# Mutating an antibody Fv against ribonuclease VapC

Target, ribonuclease VapC from an Actinomycetes bacterium: MKGLVLDASLALEWFSDAASPASLAKRALLDEHVVLVPHLWRFEVMNAVTVWLRRGAVTQAHASWLLTELLSLPFAVVEEGDPEAILGLAHEHRLTACDAAYLHVAMMSGEPLATLDRALHKAAIAVGVTCL

Starting Fv, heavy and light variable domains: VH: EVQLQQSGPELVKPGASVKMSCKASGYDFIFRYMHWVKQKPGQGLEWIGFIFPFRGRAKYNEKFKGKATLTSDKSSSTAYMELSSLTSKDSAVYYCARSLGLSFILAYWGQGTTLTVSS VL: DVLMTQTPLSLPVSLGDQASISCRSSQSLLNNYGYNFLEWYLQKPGQSPKLLIYKASERASGVPDRFSGSGSGTDFTLKISRVEAEDLGVYYCFQTYYFPLTFGGGTKLEIK

Structure prediction before any mutation:
Amino acid sequence: MKGLVLDASLALEWFSDAASPASLAKRALLDEHVVLVPHLWRFEVMNAVTVWLRRGAVTQAHASWLLTELLSLPFAVVEEGDPEAILGLAHEHRLTACDAAYLHVAMMSGEPLATLDRALHKAAIAVGVTCL
Amino acid sequence: EVQLQQSGPELVKPGASVKMSCKASGYDFIFRYMHWVKQKPGQGLEWIGFIFPFRGRAKYNEKFKGKATLTSDKSSSTAYMELSSLTSKDSAVYYCARSLGLSFILAYWGQGTTLTVSS
Amino acid sequence: DVLMTQTPLSLPVSLGDQASISCRSSQSLLNNYGYNFLEWYLQKPGQSPKLLIYKASERASGVPDRFSGSGSGTDFTLKISRVEAEDLGVYYCFQTYYFPLTFGGGTKLEIK
């Protein structure tokens, strides 16, 4: 099965009532790929659940259950690579360090990247990473 | 538009098992909780549990652990509840209900499945 | 388990009356951010329950403004300003703050 680096913002949108048709259509990629994510993905999940808790979308007990559900996804957590390389990508392509980490994982693994973030998409094309 | 279509009435003998279904349409089935609720004739509502179809993991009211088993089939967008070791106390109407977003607000309900357990 | 106590169990009214239904929880349903995890449902005869109020006071889509919810913490009230025939049925409160999720025992609204 082929690999895929998955942008956390895309994955977290699937849980939103406002998820776009474009984001939902990309969910099918999970059935065809082994998903790769950097370590920071876990913190992005924890942050999203924290925000949902603070905005009254979920309760503390619900948040704990949901956090376990999300962190138990069969995603391969991989090393992001050299911090200097990530910094270079972030600077050159005007990305956050977090977005650059996802791009760097895609570059090092040779796998495509799934994202709806316009800046990250452009950066991926510029460095020869296929976007799905 | 969101629709929840439940399977038809069941008449079963004590000691048997039954599996009822709730077919969902009009939304992304995988990322929404599906709840099950029991209502005995002339009585109130009892929450049984929910399933989150994404990984197929369920959360149960402790009272129904061992009695109810919640499953789902992503390809048919159908949630299932199996009730085992049936007794007359299991005779009730069973509802499926979909929560709103990530909340536990039960915004959409199926029409109910009537289960009668009789010797 | 959080016990949800509704009063009265039966509420006979005349059309046009104001109706008031109480729900008390054995634990506070108010979180640290000011949200109450309490809902109200109406089940008309022969029908599935229908959502009326969520977060104690927010009307669901399509619910007439004669329905209002109030209260916080452990004490909640549903009011119907002018009862209509279509409002008959059993009203349930429902808490979603603690597992297991629990319903109140119900209040039957009926015409005298």

The site was largely helical. Heavy-chain loops covered the target's hydrophobic W14, F15, W52 and W65, along with H62 and the charged D17, R27 and E69, while the light chain lay along target residues L53 to H62. Residues are numbered sequentially along each chain, not by an antibody convention.

All structures and outcomes here are computed predictions, and none was checked by experiment. Each trial mutated the best design so far, called the reference, and was compared with it.

Trial 1. Light F37R ranked worse, so the starting design remained the reference. The phenylalanine in CDR-L1 had rested against target G56, V58 and T59. Arginine instead made hydrogen bonds to the backbone of target G56 and A57. These polar contacts apparently did not repay the loss of a flat, nonpolar cover for the loop.

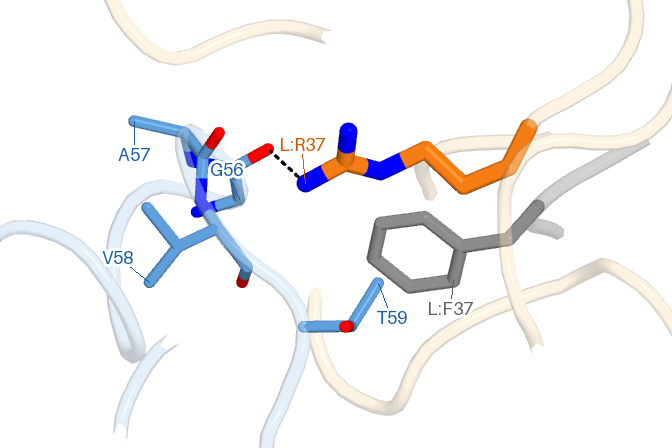
Light F37R beside target G56, A57, V58 and T59, with the old side chain gray, the new one orange and target residues blue. Only one of the repeated predictions is pictured each time, with dashes for its possible hydrogen bonds; the text follows the consensus of the predictions, so the two can differ.

Trial 2. Light K55H left the ranking about the same and was not retained. Histidine kept the lysine's hydrogen bond to the backbone of target G56 and added some packing there. Either donor seemed adequate at this CDR-L2 position.

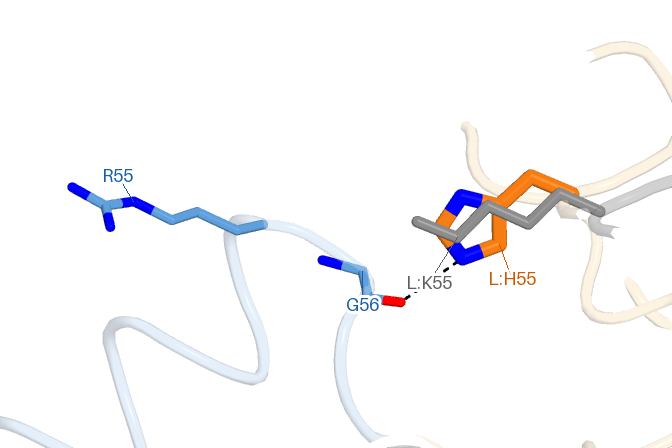
Light K55H near target R55 and G56.

Trial 3. With heavy L102V the modelled interface improved, giving a new reference. Leucine in CDR-H3 had contacted target F15, W52 and L66, with its backbone hydrogen-bonded to target H62. Valine kept that packing, added target V58, and traded the H62 bond for backbone bonds to target F15 and D17. Neighboring heavy L100 and S103 also gained contact with D17. The shorter, branched side chain probably let the loop settle against this edge of the hydrophobic patch.

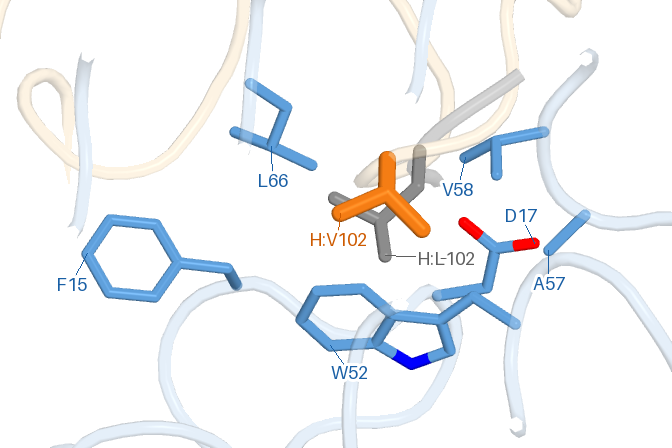
Heavy L102V among target F15, D17, W52, A57, V58 and L66.

Trial 4. Heavy S103G ranked far worse and was discarded. Serine had hydrogen-bonded to target D17 and the backbone of target A57, whereas glycine only grazed target A57 and H62. Heavy V102 also lost its backbone bonds to target F15 and D17. Removing the hydroxyl and adding flexibility likely undid the loop arrangement reached in trial 3.

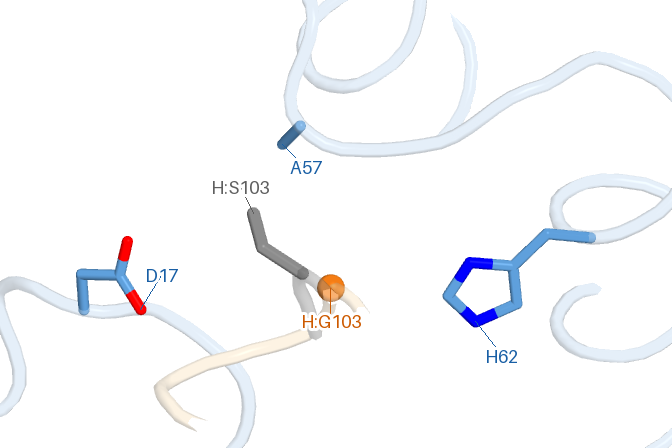
Heavy S103G with target D17, A57 and H62.

Trial 5. The modelled interface deteriorated sharply with heavy R55Y, and arginine stayed. This CDR-H2 residue had formed a salt bridge with target E69. Tyrosine still touched target E69 and S72, reached L73 and bonded to the S72 backbone, but it could not pair with the charge. Charge complementarity appeared to matter more here than extra contact.

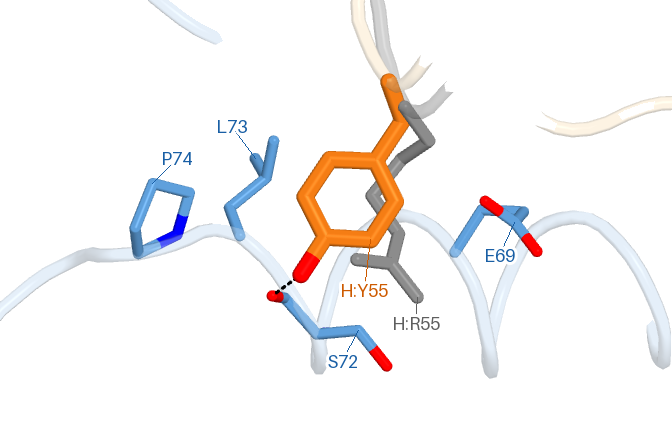
Heavy R55Y beside target E69, S72, L73 and P74.

Trial 6. Heavy Y33F ranked worse and was set aside. Both rings lay against target H62 and W65, but only tyrosine could hydrogen-bond to H62. Since the mutation removed just the hydroxyl, that bond was the likely advantage of tyrosine at this CDR-H1 position.

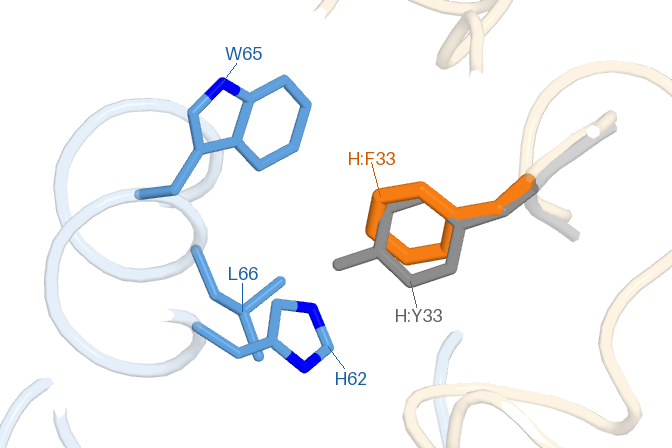
Heavy Y33F with target H62, W65 and L66.

Trial 7. Heavy F104L ranked better and joined L102V in the reference. In CDR-H3, leucine contacted target H62 just as phenylalanine had, so the local contacts did not explain the gain. Elsewhere, heavy D28, F31 and F54 picked up packing against target R27, L30 and F75, respectively, while heavy S103 stopped packing against target A57. The smaller side chain may have allowed a subtle reseating of the Fv.

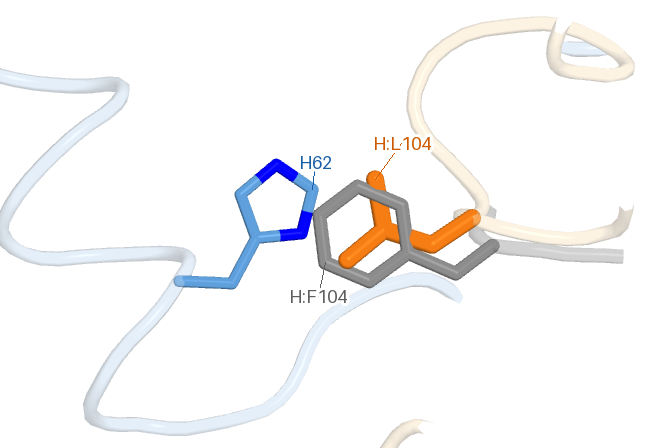
Heavy F104L next to target H62.

Trial 8. With heavy A58T the modelled interface deteriorated, and the reference was unchanged. Neither residue did more than brush target W65. Heavy R57 gained contacts with W65, but heavy F31, F54 and R55 lost packing against target L30, F75 and E69. Any effect was probably indirect, perhaps through the branched threonine shifting CDR-H2.

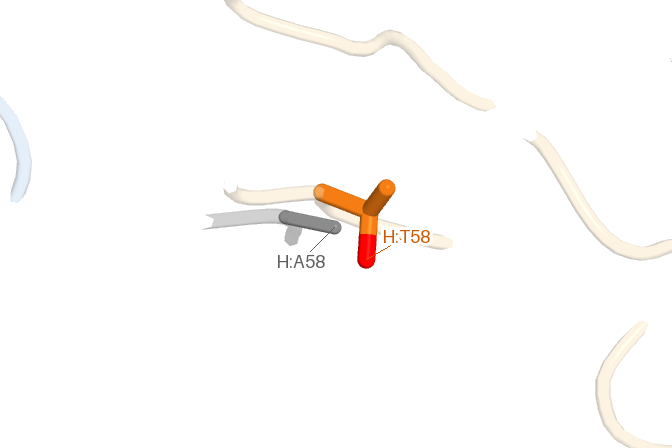
Heavy A58T, with no target residue close enough to be drawn.

Trial 9. Heavy I30D + F52Y + G101R ranked far worse, and none of the three was kept. Where isoleucine had made only glancing contact, heavy D30 formed a salt bridge with target R27, while heavy D28 lost its own bridge to that residue. Heavy Y52 kept the packing against target F15, W65 and E69. Heavy R101 replaced glycine's backbone bond to target D17 with bonds to the backbone of target W14 and S16. The two aspartates may have competed for one arginine, but no single mutation could be blamed.

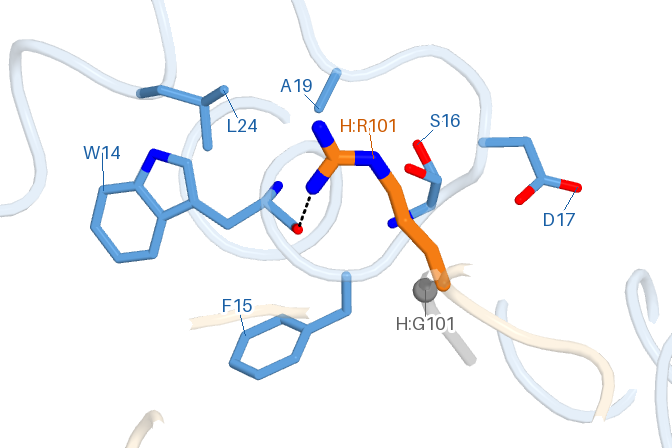
Heavy G101R with target W14, F15, S16, D17, A19 and L24.

Trial 10. Heavy I30A made no appreciable difference to the ranking, so the reference stood. Isoleucine had only skimmed target R27 and L30, and alanine made no persistent contact. A large hydrophobic side chain seemed dispensable at this edge of CDR-H1.

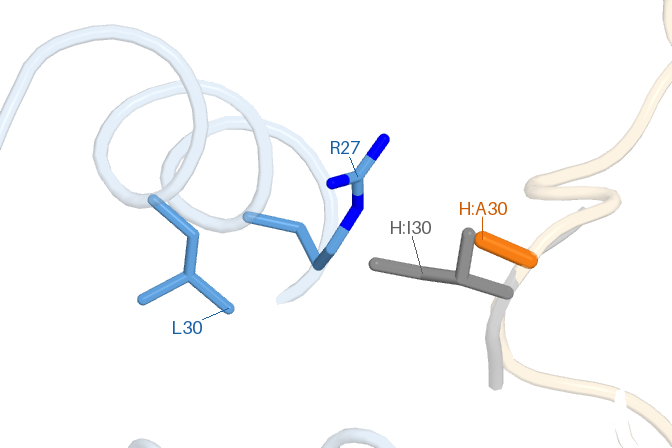
Heavy I30A near target R27 and L30.

Trial 11. Under heavy R32S + Y33G + F54H, the modelled interface deteriorated greatly, and the set was dropped. Serine gave up arginine's bonds to the backbone of target W14 and S16, and glycine abandoned target H62 and W65. Histidine touched only target L73 and P74, where phenylalanine had spanned F15, L30, L73 and F75. CDR-H3 also lost hydrogen bonds to target D17 and A57. With so much removed at once, the cost could not be apportioned.

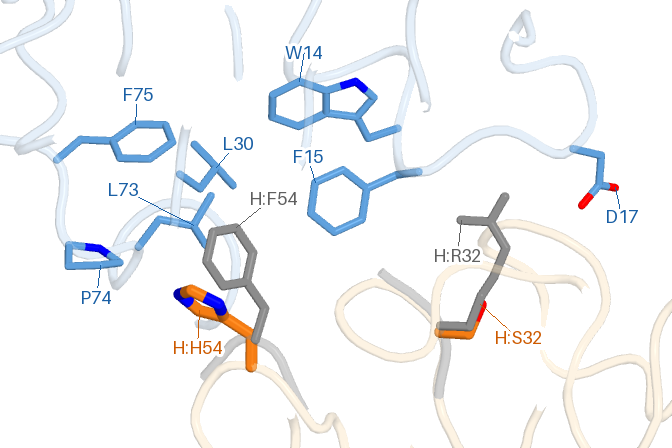
Heavy F54H and R32S with target W14, F15, D17, L30, L73, P74 and F75.

Trial 12. Heavy I30A + R32K + G101D ranked better and became the reference. Heavy A30 now touched target R27. Heavy K32 kept arginine's bond to the target S16 backbone, lost the one to W14, and formed a salt bridge with target D17, as did heavy R98. Heavy D101 retained glycine's backbone bond to D17 and added a bond to that residue's backbone. This brought two acids close together, a repulsion that heavy K32 and R98 may have offset. I30A alone had been neutral, which pointed toward the other two mutations, but neither was tested singly.

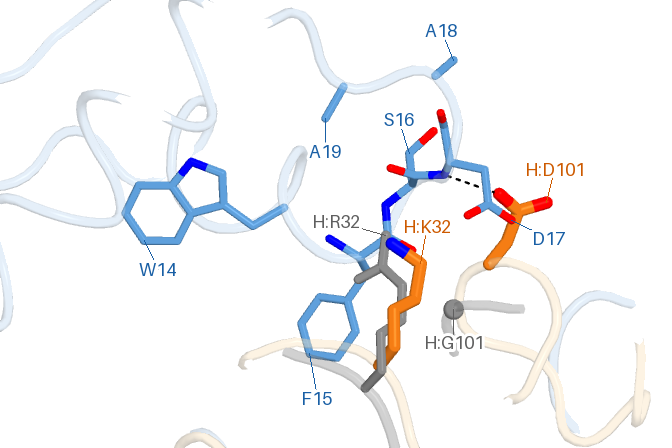
Heavy R32K and G101D with target W14, F15, S16, D17, A18 and A19.

Trial 13. Heavy D28T ranked far worse and was not carried forward. Threonine preserved the packing of this CDR-H1 residue against target L24 and R27 but could not form the salt bridge to R27. The negative charge therefore seemed to be the main contribution, consistent with the loss of the same bridge in trial 9.

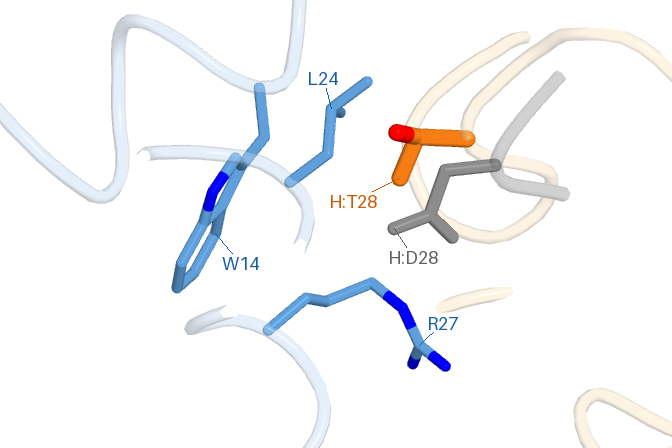
Heavy D28T beside target W14, L24 and R27.

Trial 14. Heavy A30R caused the modelled interface to deteriorate, and alanine was kept. Arginine replaced simple packing against target R27 with a bond to its backbone and a salt bridge to target D31. Meanwhile, heavy D28 lost packing against target L24 and R27, and heavy F31 against target F15. The new bridge apparently came at the expense of more useful neighboring contacts.

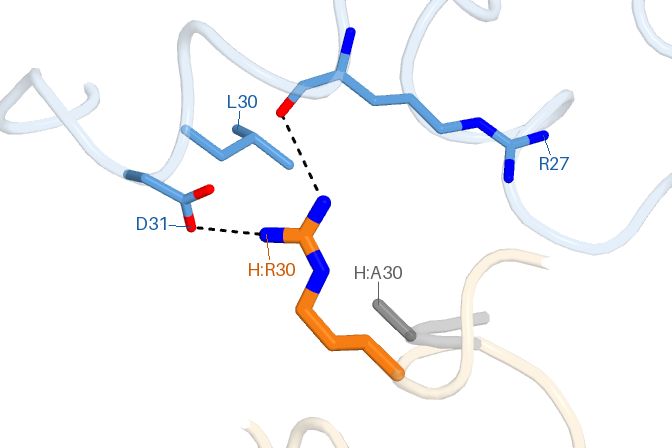
Heavy A30R with target R27, L30 and D31.

The best design overall came from trial 12 and carried heavy I30A + R32K + G101D + L102V + F104L, with the light chain unchanged. It ranked far better than the start, and its interface was predicted with confidence.

Final Fv: VH: EVQLQQSGPELVKPGASVKMSCKASGYDFAFKYMHWVKQKPGQGLEWIGFIFPFRGRAKYNEKFKGKATLTSDKSSSTAYMELSSLTSKDSAVYYCARSLDVSLILAYWGQGTTLTVSS VL: DVLMTQTPLSLPVSLGDQASISCRSSQSLLNNYGYNFLEWYLQKPGQSPKLLIYKASERASGVPDRFSGSGSGTDFTLKISRVEAEDLGVYYCFQTYYFPLTFGGGTKLEIK

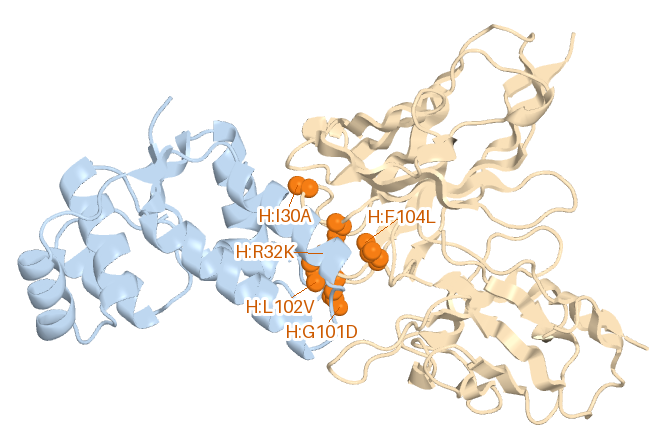
The final complex, with the target pale blue, the binder pale orange and side chains that differ from the start as orange spheres.

For this target, the predictions favor a hydrophobic center bordered by matched charges. Aromatic heavy F31, F50, F52 and F54 covered target W14, F15, W65 and L73, with heavy Y33 adding a hydroxyl for target H62 and light F37 covering target G56 to T59. In CDR-H3, valine was preferred to leucine at heavy 102, serine to glycine at 103, and leucine to phenylalanine at 104. At the borders, the models favor an acid at heavy 28 for target R27 and arginine at heavy 55 for target E69, supported by heavy R57. Target D17 was well served by heavy K32, R98 and D101 as a group.

The predictions argue against neutralizing heavy D28 or R55, removing the hydroxyls of heavy Y33 or S103, and putting threonine at heavy 58. They also disfavor arginine at light 37 or heavy 30, where new polar contacts came at the cost of existing packing.